Side-chain substitutions in a minibinder against RutA

Our target is the bacterial pyrimidine monooxygenase RutA.

Target sequence: MSTTKKATEVGVFIPVGNNGWVASVNAPPTPGNYEHNLQVTRLAEQLGFDFALSMAKWRGYGGPSRHWDTTLESLTTMAALAQATSSIKIWGTVHMMIFPPAVVAKMVSTIDQISNGRVGLNLVSGSNPHDLGQLGLWKPLDHAGRYELADEWIKVVKRLWTEDRVDHKGRFYELTDCMSNPKPSRPPTLICAGASDRGFQFTIDNCDASFFTASDDDASLQRGKRAKELAAKAGKPEFKSYGLFTLIPGETDALAQARLDHFDDGVDRIALATQTAEYSSDVSAKQNFAAQYFIDQGARVSSVLGGAMTGSAETLARRVARTIIEAELDGITLIVPDFIEDLRFVGERVLPLLEEFGVTTRAGATTRAAA

Starting binder sequence: SEVEAFRKQLRALQEQYMDKFMNSDETLDAVFEAFYDEAKDLAGDNPDFQTAAQASQAQLLSRMFMYKLDT

Computed backbone of the complex, before any changes:
């Protein structure tokens, strides 16, 4: 008797910023340029990945590693990648305070044509005075105000995608007899990473999926379950949750840990302190306690913030599968240190093993068939 | 063990600080400093508790950092 389980979606979080997510002078070569991201995205498609996601970042953090001092703009990069690929879904990221909603509505409809309907959009509304300040776009909105802006922003976008002409007068935006063509061929996938109570509510109300950093600790597992519970209460049984995993593979658990230790030996404490000060809206890193902690403490500070799962192919498959099942994830998004060699390792050796732990992926089936 | 009980206490304290951080406009710096000081005070002069507190402090900072990266 055959029982068909729904396949877990697998994506890659492509490294549009140099170093990817390893803030270290020992990071594998990751130049944050188009050619590398094209290579990564085509490899992900070849491995059977369902989507590629890019971040939006405007100001880097410096330090000896020049961390994220080079970053590509998310939507223009994804437009080019859409043309260069045929099947992988193309998900870009926009900060709603940077782009007017009518501008994004047309940009997404344009990418919809380029991609033949593969476009999706990750929505960001968080406080970011570092990026927004240098752009001259910082608005001193509190948490509630940022989500009021987000509500209005997405309402305007959705109206422009369906209505011939839009008149809108709100707190943040005013449109008079506004037209926007072309229309998308289908509703673009919408994702948001809001983790606060208000952020989850915004995501359930307006989006198809939540996106969050996942790990196999109890708090992360309960967050996934809570998202599903809230969506069910809102009458949205189709709502999805996607977990972000940073994986550091090795031939053995010990070799994988040695890779992380090597990255941590070169950790860029200056870049991390600058990034931490950004999240505190402080005048400088010298006056920021958390930023000084990175500088002054010889304490164990990882170059991969938020934690990484290290291990052999079997260890990673077991831990990832457990997290998928227990957090009730519908998809995963992968970060690796080396987006060519490690992505190949994960796609060819880790994803097929997920089936032995009760998780089916299209990517795992694709690479098993090619073997 | 006495150290494992202390680690559980620190984890519970972490959850309180994370909830505060995620659901308010308090800065990462202010929340981290408050937790750092409280964990240090709870550890007192016990070397095993001091080691656990330091690990918990680093863990909380990493969790707050990830929250900001996601949002």
């Amino acid at each position: 008797m055959s029982t068909t389980k729904k396949a877990t979606e697998v994506g890659v979080f492509i490294p549009v910023g140099n170093n990817g997510w390893v803030a270290s002078v020992n990071a594998p070569p990751t130049p944050g340029n188009y050619e590398h991201n094209l290579q990564v995205t085509r490899l992900a498609e070849q491995l059977g990945f369902d989507f590629a996601l890019s971040m939006a970042k405007w100001r880097g953090y410096g330090g000896p590693s020049r961390h994220w001092d080079t970053t590509l703009e998310s939507l223009t990069t994804m437009a080019a990648l859409a043309q260069a690929t045929s099947s992988i879904k193309i998900w870009g990221t926009v900060h709603m305070m940077i782009f007017p909603p009518a501008v994004v509505a047309k940009m997404v409809s344009t990418i919809d044509q380029i991609s033949n309907g593969r476009v999706g959009l990750n929505l960001v509304s968080g406080s970011n005075p570092h990026d927004l300040g240098q752009l001259g776009l910082w608005k001193p909105l509190d948490h509630a105000g940022r989500y009021e802006l987000a509500d209005e922003w997405i309402k305007v976008v959705k109206r422009l995608w369906t209505e011939d002409r839009v008149d809108h007068k709100g707190r943040f935006y005013e449109l008079t007899d506004c037209m926007s063509n072309p229309k998308p061929s289908r509703p673009p996938t919408l994702i948001c990473a809001g983790a606060s109570d208000r952020g989850f509510q915004f995501t359930i109300d307006n989006c198809d999926a939540s996106f969050f950093t996942a790990s196999d600790d109890d708090a992360s597992l309960q967050r996934g379950k809570r998202a599903k519970e809230l969506a069910a209460k809102a009458g949205k049984p189709e709502f999805k949750s996607y977990g972000l995993f940073t994986l550091i593979p090795g031939e053995t658990d010990a070799l994988a840990q040695a890779r992380l230790d090597h990255f941590d030996d070169g950790v860029d404490r200056i870049a991390l302190a600058t990034q931490t000060a950004e999240y505190s809206s402080d005048v400088s890193a010298k006056q920021n306690f958390a930023a000084q902690y990175f500088i002054d403490q010889g304490a164990r500070v990882s170059s991969v913030l938020g934690g990484a799962m290290t291990g052999s192919a079997e260890t990673l498959a077991r831990r990832v599968a457990r997290t998928i099942i227990e957090a009730e994830l519908d998809g995963i998004t992968l970060i690796v240190p080396d987006f060519i060699e490690d992505l190949r390792f994960v796609g060819e050796r880790v994803l097929p093993l997920l089936e032995e732990f009760g998780v089916t992926t299209r990517a795992g089936a694709t690479t098993r068939a090619a073997a | 063990s006495e150290v494992e009980a202390f680690r559980k206490q620190l984890r519970a304290l972490q959850e309180q600080y994370m909830d505060k951080f995620m659901n308010s406009d308090e800065t990462l710096d202010a929340v981290f400093e408050a937790f750092y000081d409280e964990a240090k005070d709870l550890a007192g002069d016990n070397p095993d508790f001091q080691t656990a507190a330091q690990a918990s402090q680093a863990q909380l900072l990493s969790r707050m950092f990830m929250y900001k990266l996601d949002t």

All the structures and effects we discuss come from computation, not from experiment.

We begin with D25→E, in the loop after the binder's first helix. The aspartate lies against the target's D142 and H143, hydrogen-bonds to the H143 backbone and forms a salt bridge with R146. For this variant, we'd expect binding on par with the starting design, our baseline. Glutamate keeps everything except the salt bridge, which suggests that the bridge contributes little. We keep aspartate.

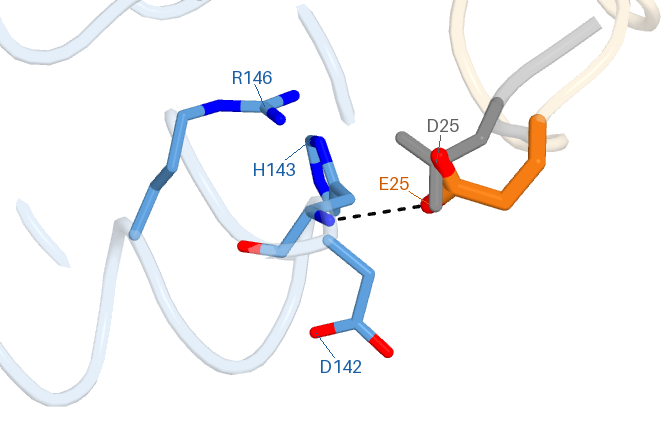
Here is D25→E near target D142, H143 and R146, with the old side chain gray, the new one orange and the target's residues blue. Throughout, dashed lines are the polar contacts of just the one model drawn; the text goes by what most predictions agree on, which may be fewer bonds.

Next is D70→L, in the third helix, where the aspartate hydrogen-bonds to the target's T213. Predicted binding goes up sharply. Leucine gives up that bond and nestles against target F13, F211 and L244. Burying a carboxylate is costly because it must shed water, so a nonpolar side chain probably suits this greasy pocket much better. This variant becomes the baseline.

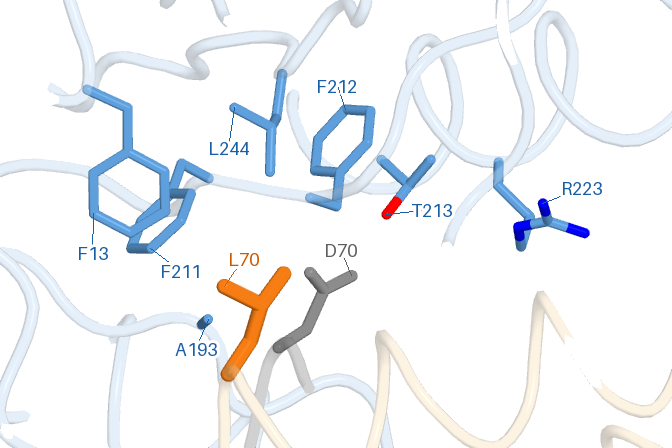
D70→L is shown among target F13, F211, T213 and L244.

In the first helix, E15→F replaces a glutamate that touches target A219 and pairs with R223, but also sits near the negative D217. The substitution is predicted to be neutral for binding. The ring rests against target D217, A219 and S220. Losing an attraction may offset losing a repulsion, and the baseline stands.

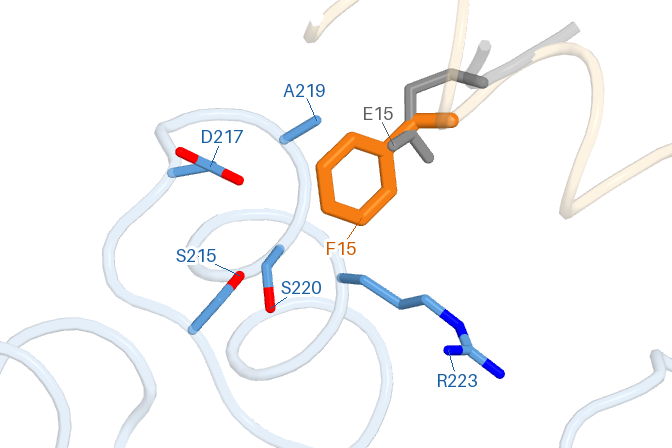
E15→F appears beside target D217, A219, S220 and R223.

Back in the third helix, L69 leans on the target's W68. When we introduce L69→Q, modelled binding holds steady. Glutamine still reaches that tryptophan, so the contact apparently does not require a purely hydrophobic partner. Leucine stays.

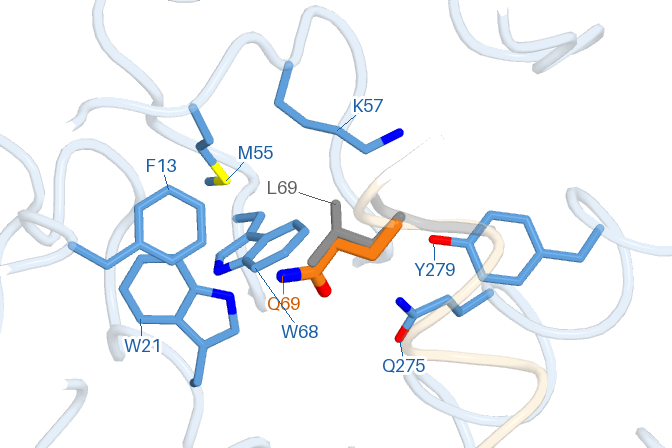
L69→Q is drawn with target residues including W21 and W68.

F65→Y adds a hydroxyl to a third-helix ring surrounded by target L272, Q275, T276, Y279, F294 and L305. This variant is predicted to bind about as tightly as the baseline. Tyrosine hydrogen-bonds to target Y61 and Q275, but loses touch with L272, T276 and F294. The polar gains may simply balance the lost packing, and we do not carry it forward.

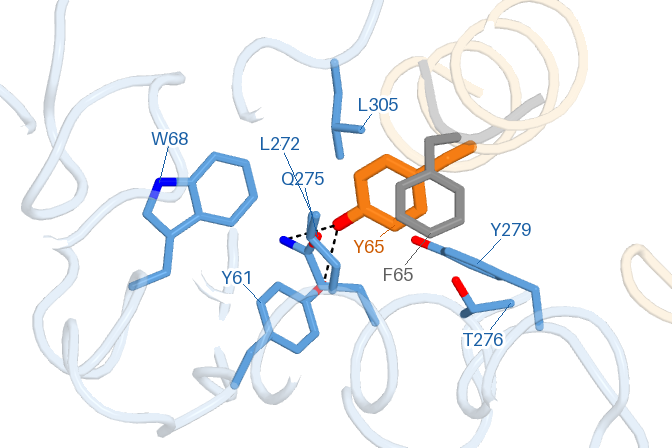
F65→Y sits among target Y61, Q275, Y279 and L305.

Earlier in that helix, A55→E replaces an alanine touching the target's R300. All told, the variant is expected to bind no differently. Glutamate lies against the arginine without forming a salt bridge, a reminder that neighboring opposite charges need not pair. We keep alanine.

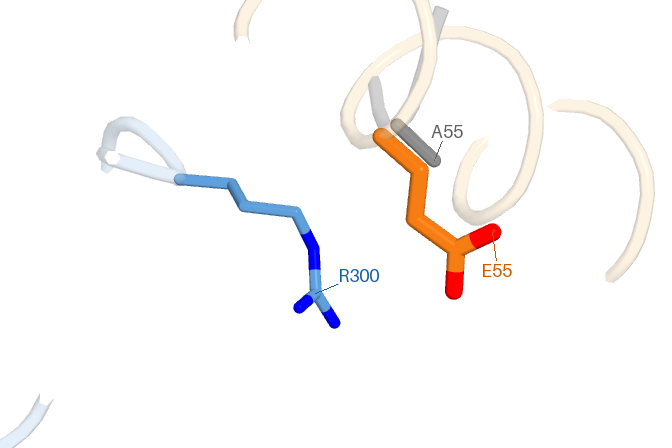
A55→E is shown next to target R300.

Now take N23→T, in the first helix. The asparagine rests on target S196 and hydrogen-bonds to the backbone of D197. Here we'd expect binding to be weaker than the baseline's. Threonine only grazes S196 and loses the hydrogen bond, while a bond from the binder's T71 backbone to target S125 also disappears. The shorter, branched side chain probably cannot reach where the amide does. Asparagine stays.

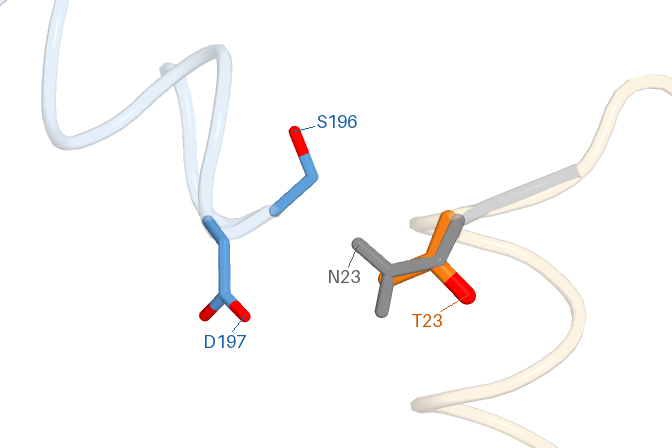
N23→T appears with target S196 and D197.

In the second helix, E33→K reverses the charge of a residue lying against the target's F289. Computed binding stays put. Lysine meets the same ring, so the contact likely depends on the methylene groups that both side chains offer. The baseline is unchanged.

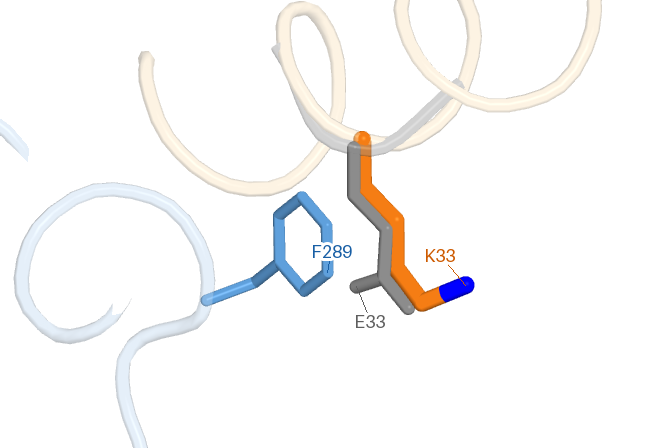
E33→K is drawn beside target F289.

S62→H replaces a third-helix serine that hydrogen-bonds to the target backbone at G306 and G307. For binding, this is modelled as neutral. Histidine bonds instead to the backbone of target S302 and touches L305, apparently exchanging one hold on this loop for a comparable one. We retain serine.

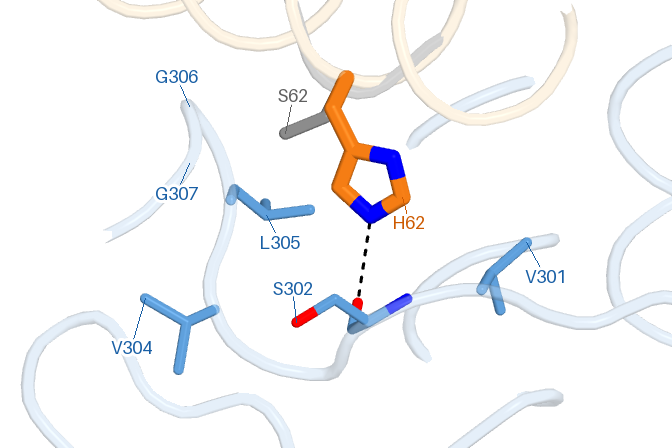
S62→H lies alongside target S302, L305, G306 and G307.

At the binder's C terminus, T71 uses its backbone to hydrogen-bond with target S125 and G126. When T71→S is introduced, predicted binding holds steady. Serine bonds to both residues through its own backbone, which may explain why the missing methyl matters so little. Threonine remains.

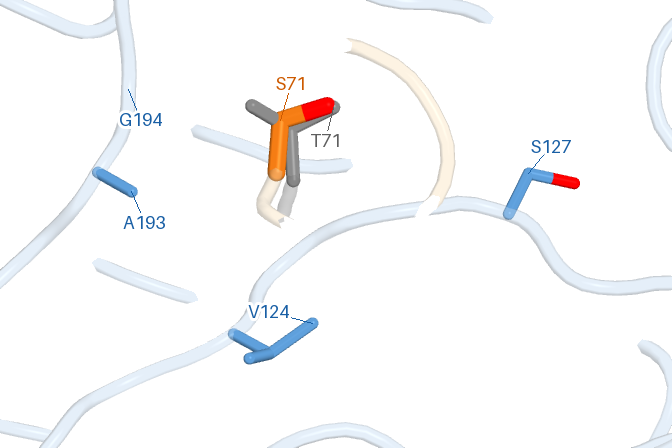
T71→S is shown near target V124, S127, A193 and G194.

K68→Y, in the third helix, replaces a lysine resting on the target's Y279. Overall, we expect this variant to bind no differently. Tyrosine keeps that contact and adds target S127, while the binder's T27 and D29 lose contacts with target S280. These changes may cancel, and we stay with lysine.

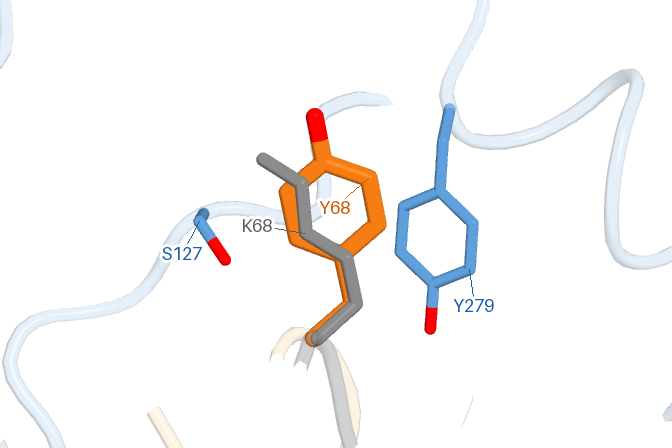
K68→Y appears with target S127 and Y279.

In the first helix, R11→K alters a residue that forms a salt bridge with target D217. The variant is computed to bind about as tightly as the baseline. Lysine preserves the bridge, so either positive group seems to serve. We keep arginine.

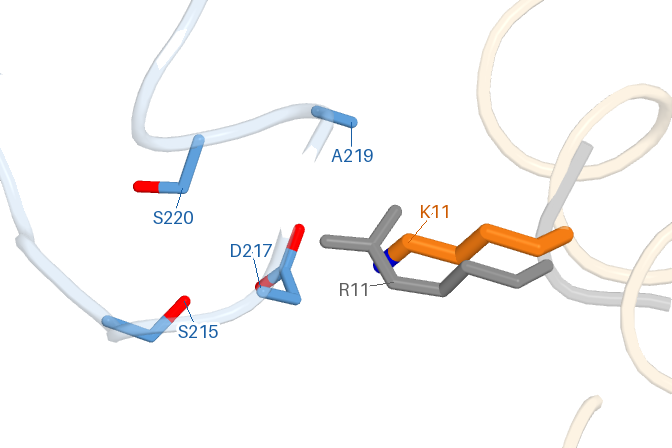
R11→K is drawn near target D217, A219 and S220.

We return to the binder's position 65 with F65→L, removing the ring that sits among target L272, Q275, T276, Y279, F294 and L305. For this variant, we'd expect stronger binding than the baseline's. Leucine keeps all those neighbors except L272, and backbone hydrogen bonds appear from binder L28 to target Y279 and from binder A58 to target Y293. Perhaps a side chain smaller than phenylalanine or tyrosine lets the helices settle more comfortably. This becomes the baseline, with D70→L retained.

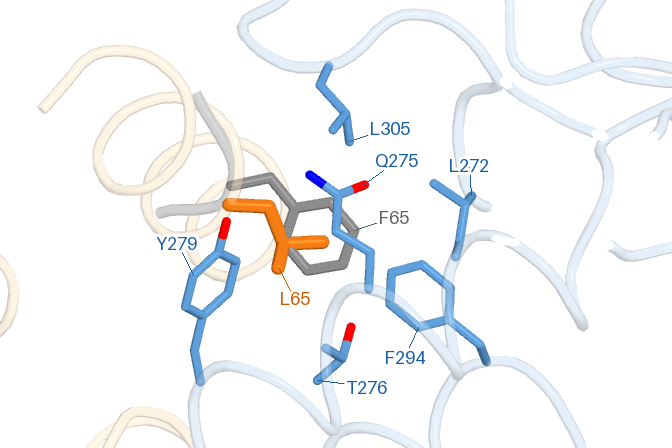
F65→L sits among target L272, Q275, T276, Y279, F294 and L305.

In this baseline, the binder's L69 touches target W21 and W68, and L69→K puts a charge there. Predicted binding stays put. Lysine leaves W21, contacts target Y61, W68, Q275 and L305, and hydrogen-bonds to H67. The cost of partly burying a charge may consume what those contacts offer. As with glutamine, we keep leucine.

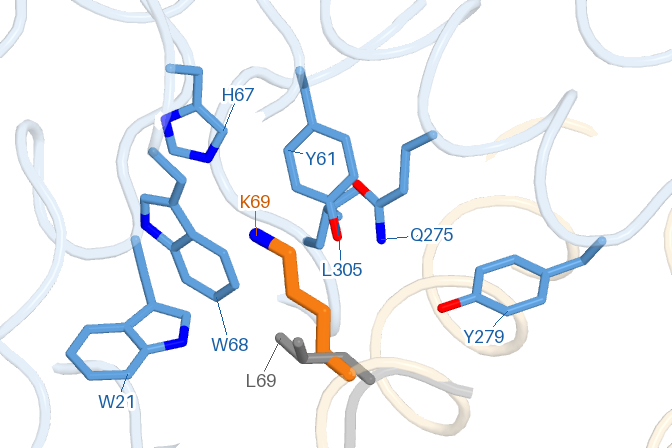
L69→K is shown with target W21, Y61, H67, W68, Q275 and L305.

S24→T changes a residue in the loop after the first helix that makes no consistent contact with the target. The predicted effect on binding is neutral. Threonine finds no lasting partner either, so its extra methyl presumably has nothing to engage. Serine stays.

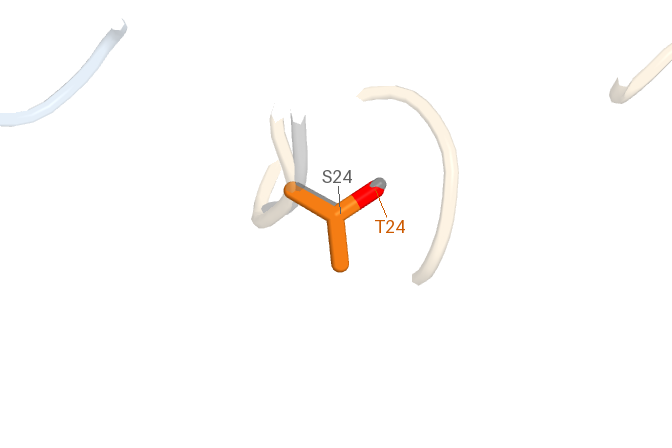
S24→T is shown with no target residue near enough to draw.

Further along that loop, T27→K replaces a threonine that only brushes target Y279 and S280. All told, the variant is predicted to bind no differently. Lysine lies against target S280 and S281. Meanwhile, the binder's D29 trades hydrogen bonds with target F289 and A290 for bonds with S281, and binder D25 regains its bridge to target R146. This looks like an even exchange, and the baseline stands.

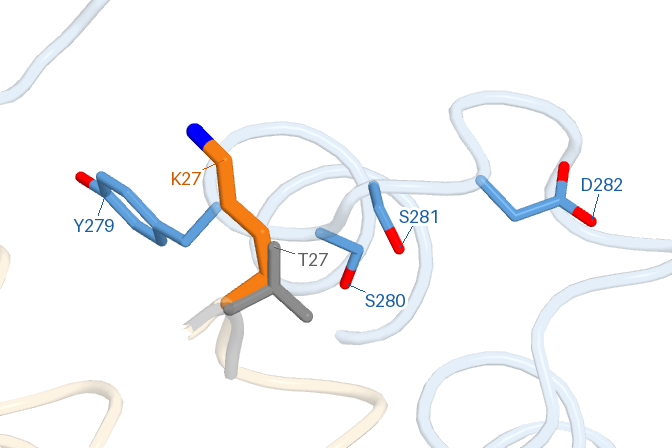
T27→K appears beside target Y279, S280, S281 and D282.

The best design overall is therefore F65→L/D70→L. Its interface is modelled with confidence, and it is predicted to bind far better than the start.

Final binder sequence: SEVEAFRKQLRALQEQYMDKFMNSDETLDAVFEAFYDEAKDLAGDNPDFQTAAQASQAQLLSRMLMYKLLT

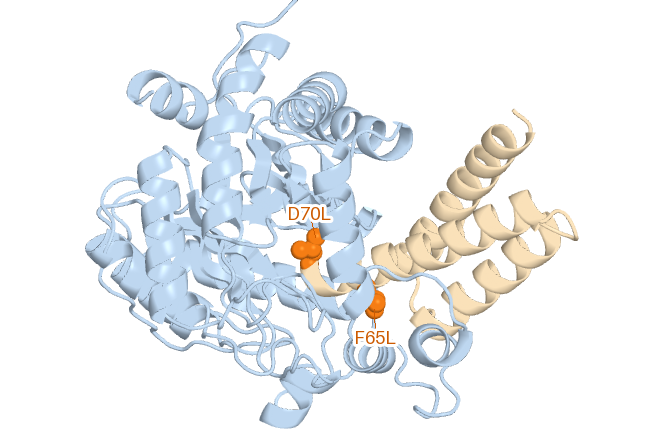
The whole final complex shows the target in pale blue and the binder in pale orange, with the F65→L/D70→L side chains as orange spheres.

So what does RutA want from a binder? Above all, the predictions favor a hydrophobic side chain such as leucine at binder position 70, facing target F13, F211 and L244. At position 65 they favor leucine over either aromatic residue tried, and at position 23 an asparagine that reaches the backbone of target D197. The binder's F32, Y36 and L61 also cover the target's aromatic patch of F289, Y293 and F294, although no variant tests their importance.

The predictions are more permissive elsewhere, accepting either positive residue at binder position 11, either charge at 33, and leucine, glutamine or lysine at 69. They argue against aspartate at 70 and threonine at 23, and against assuming that an extra contact or hydrogen bond will by itself strengthen binding.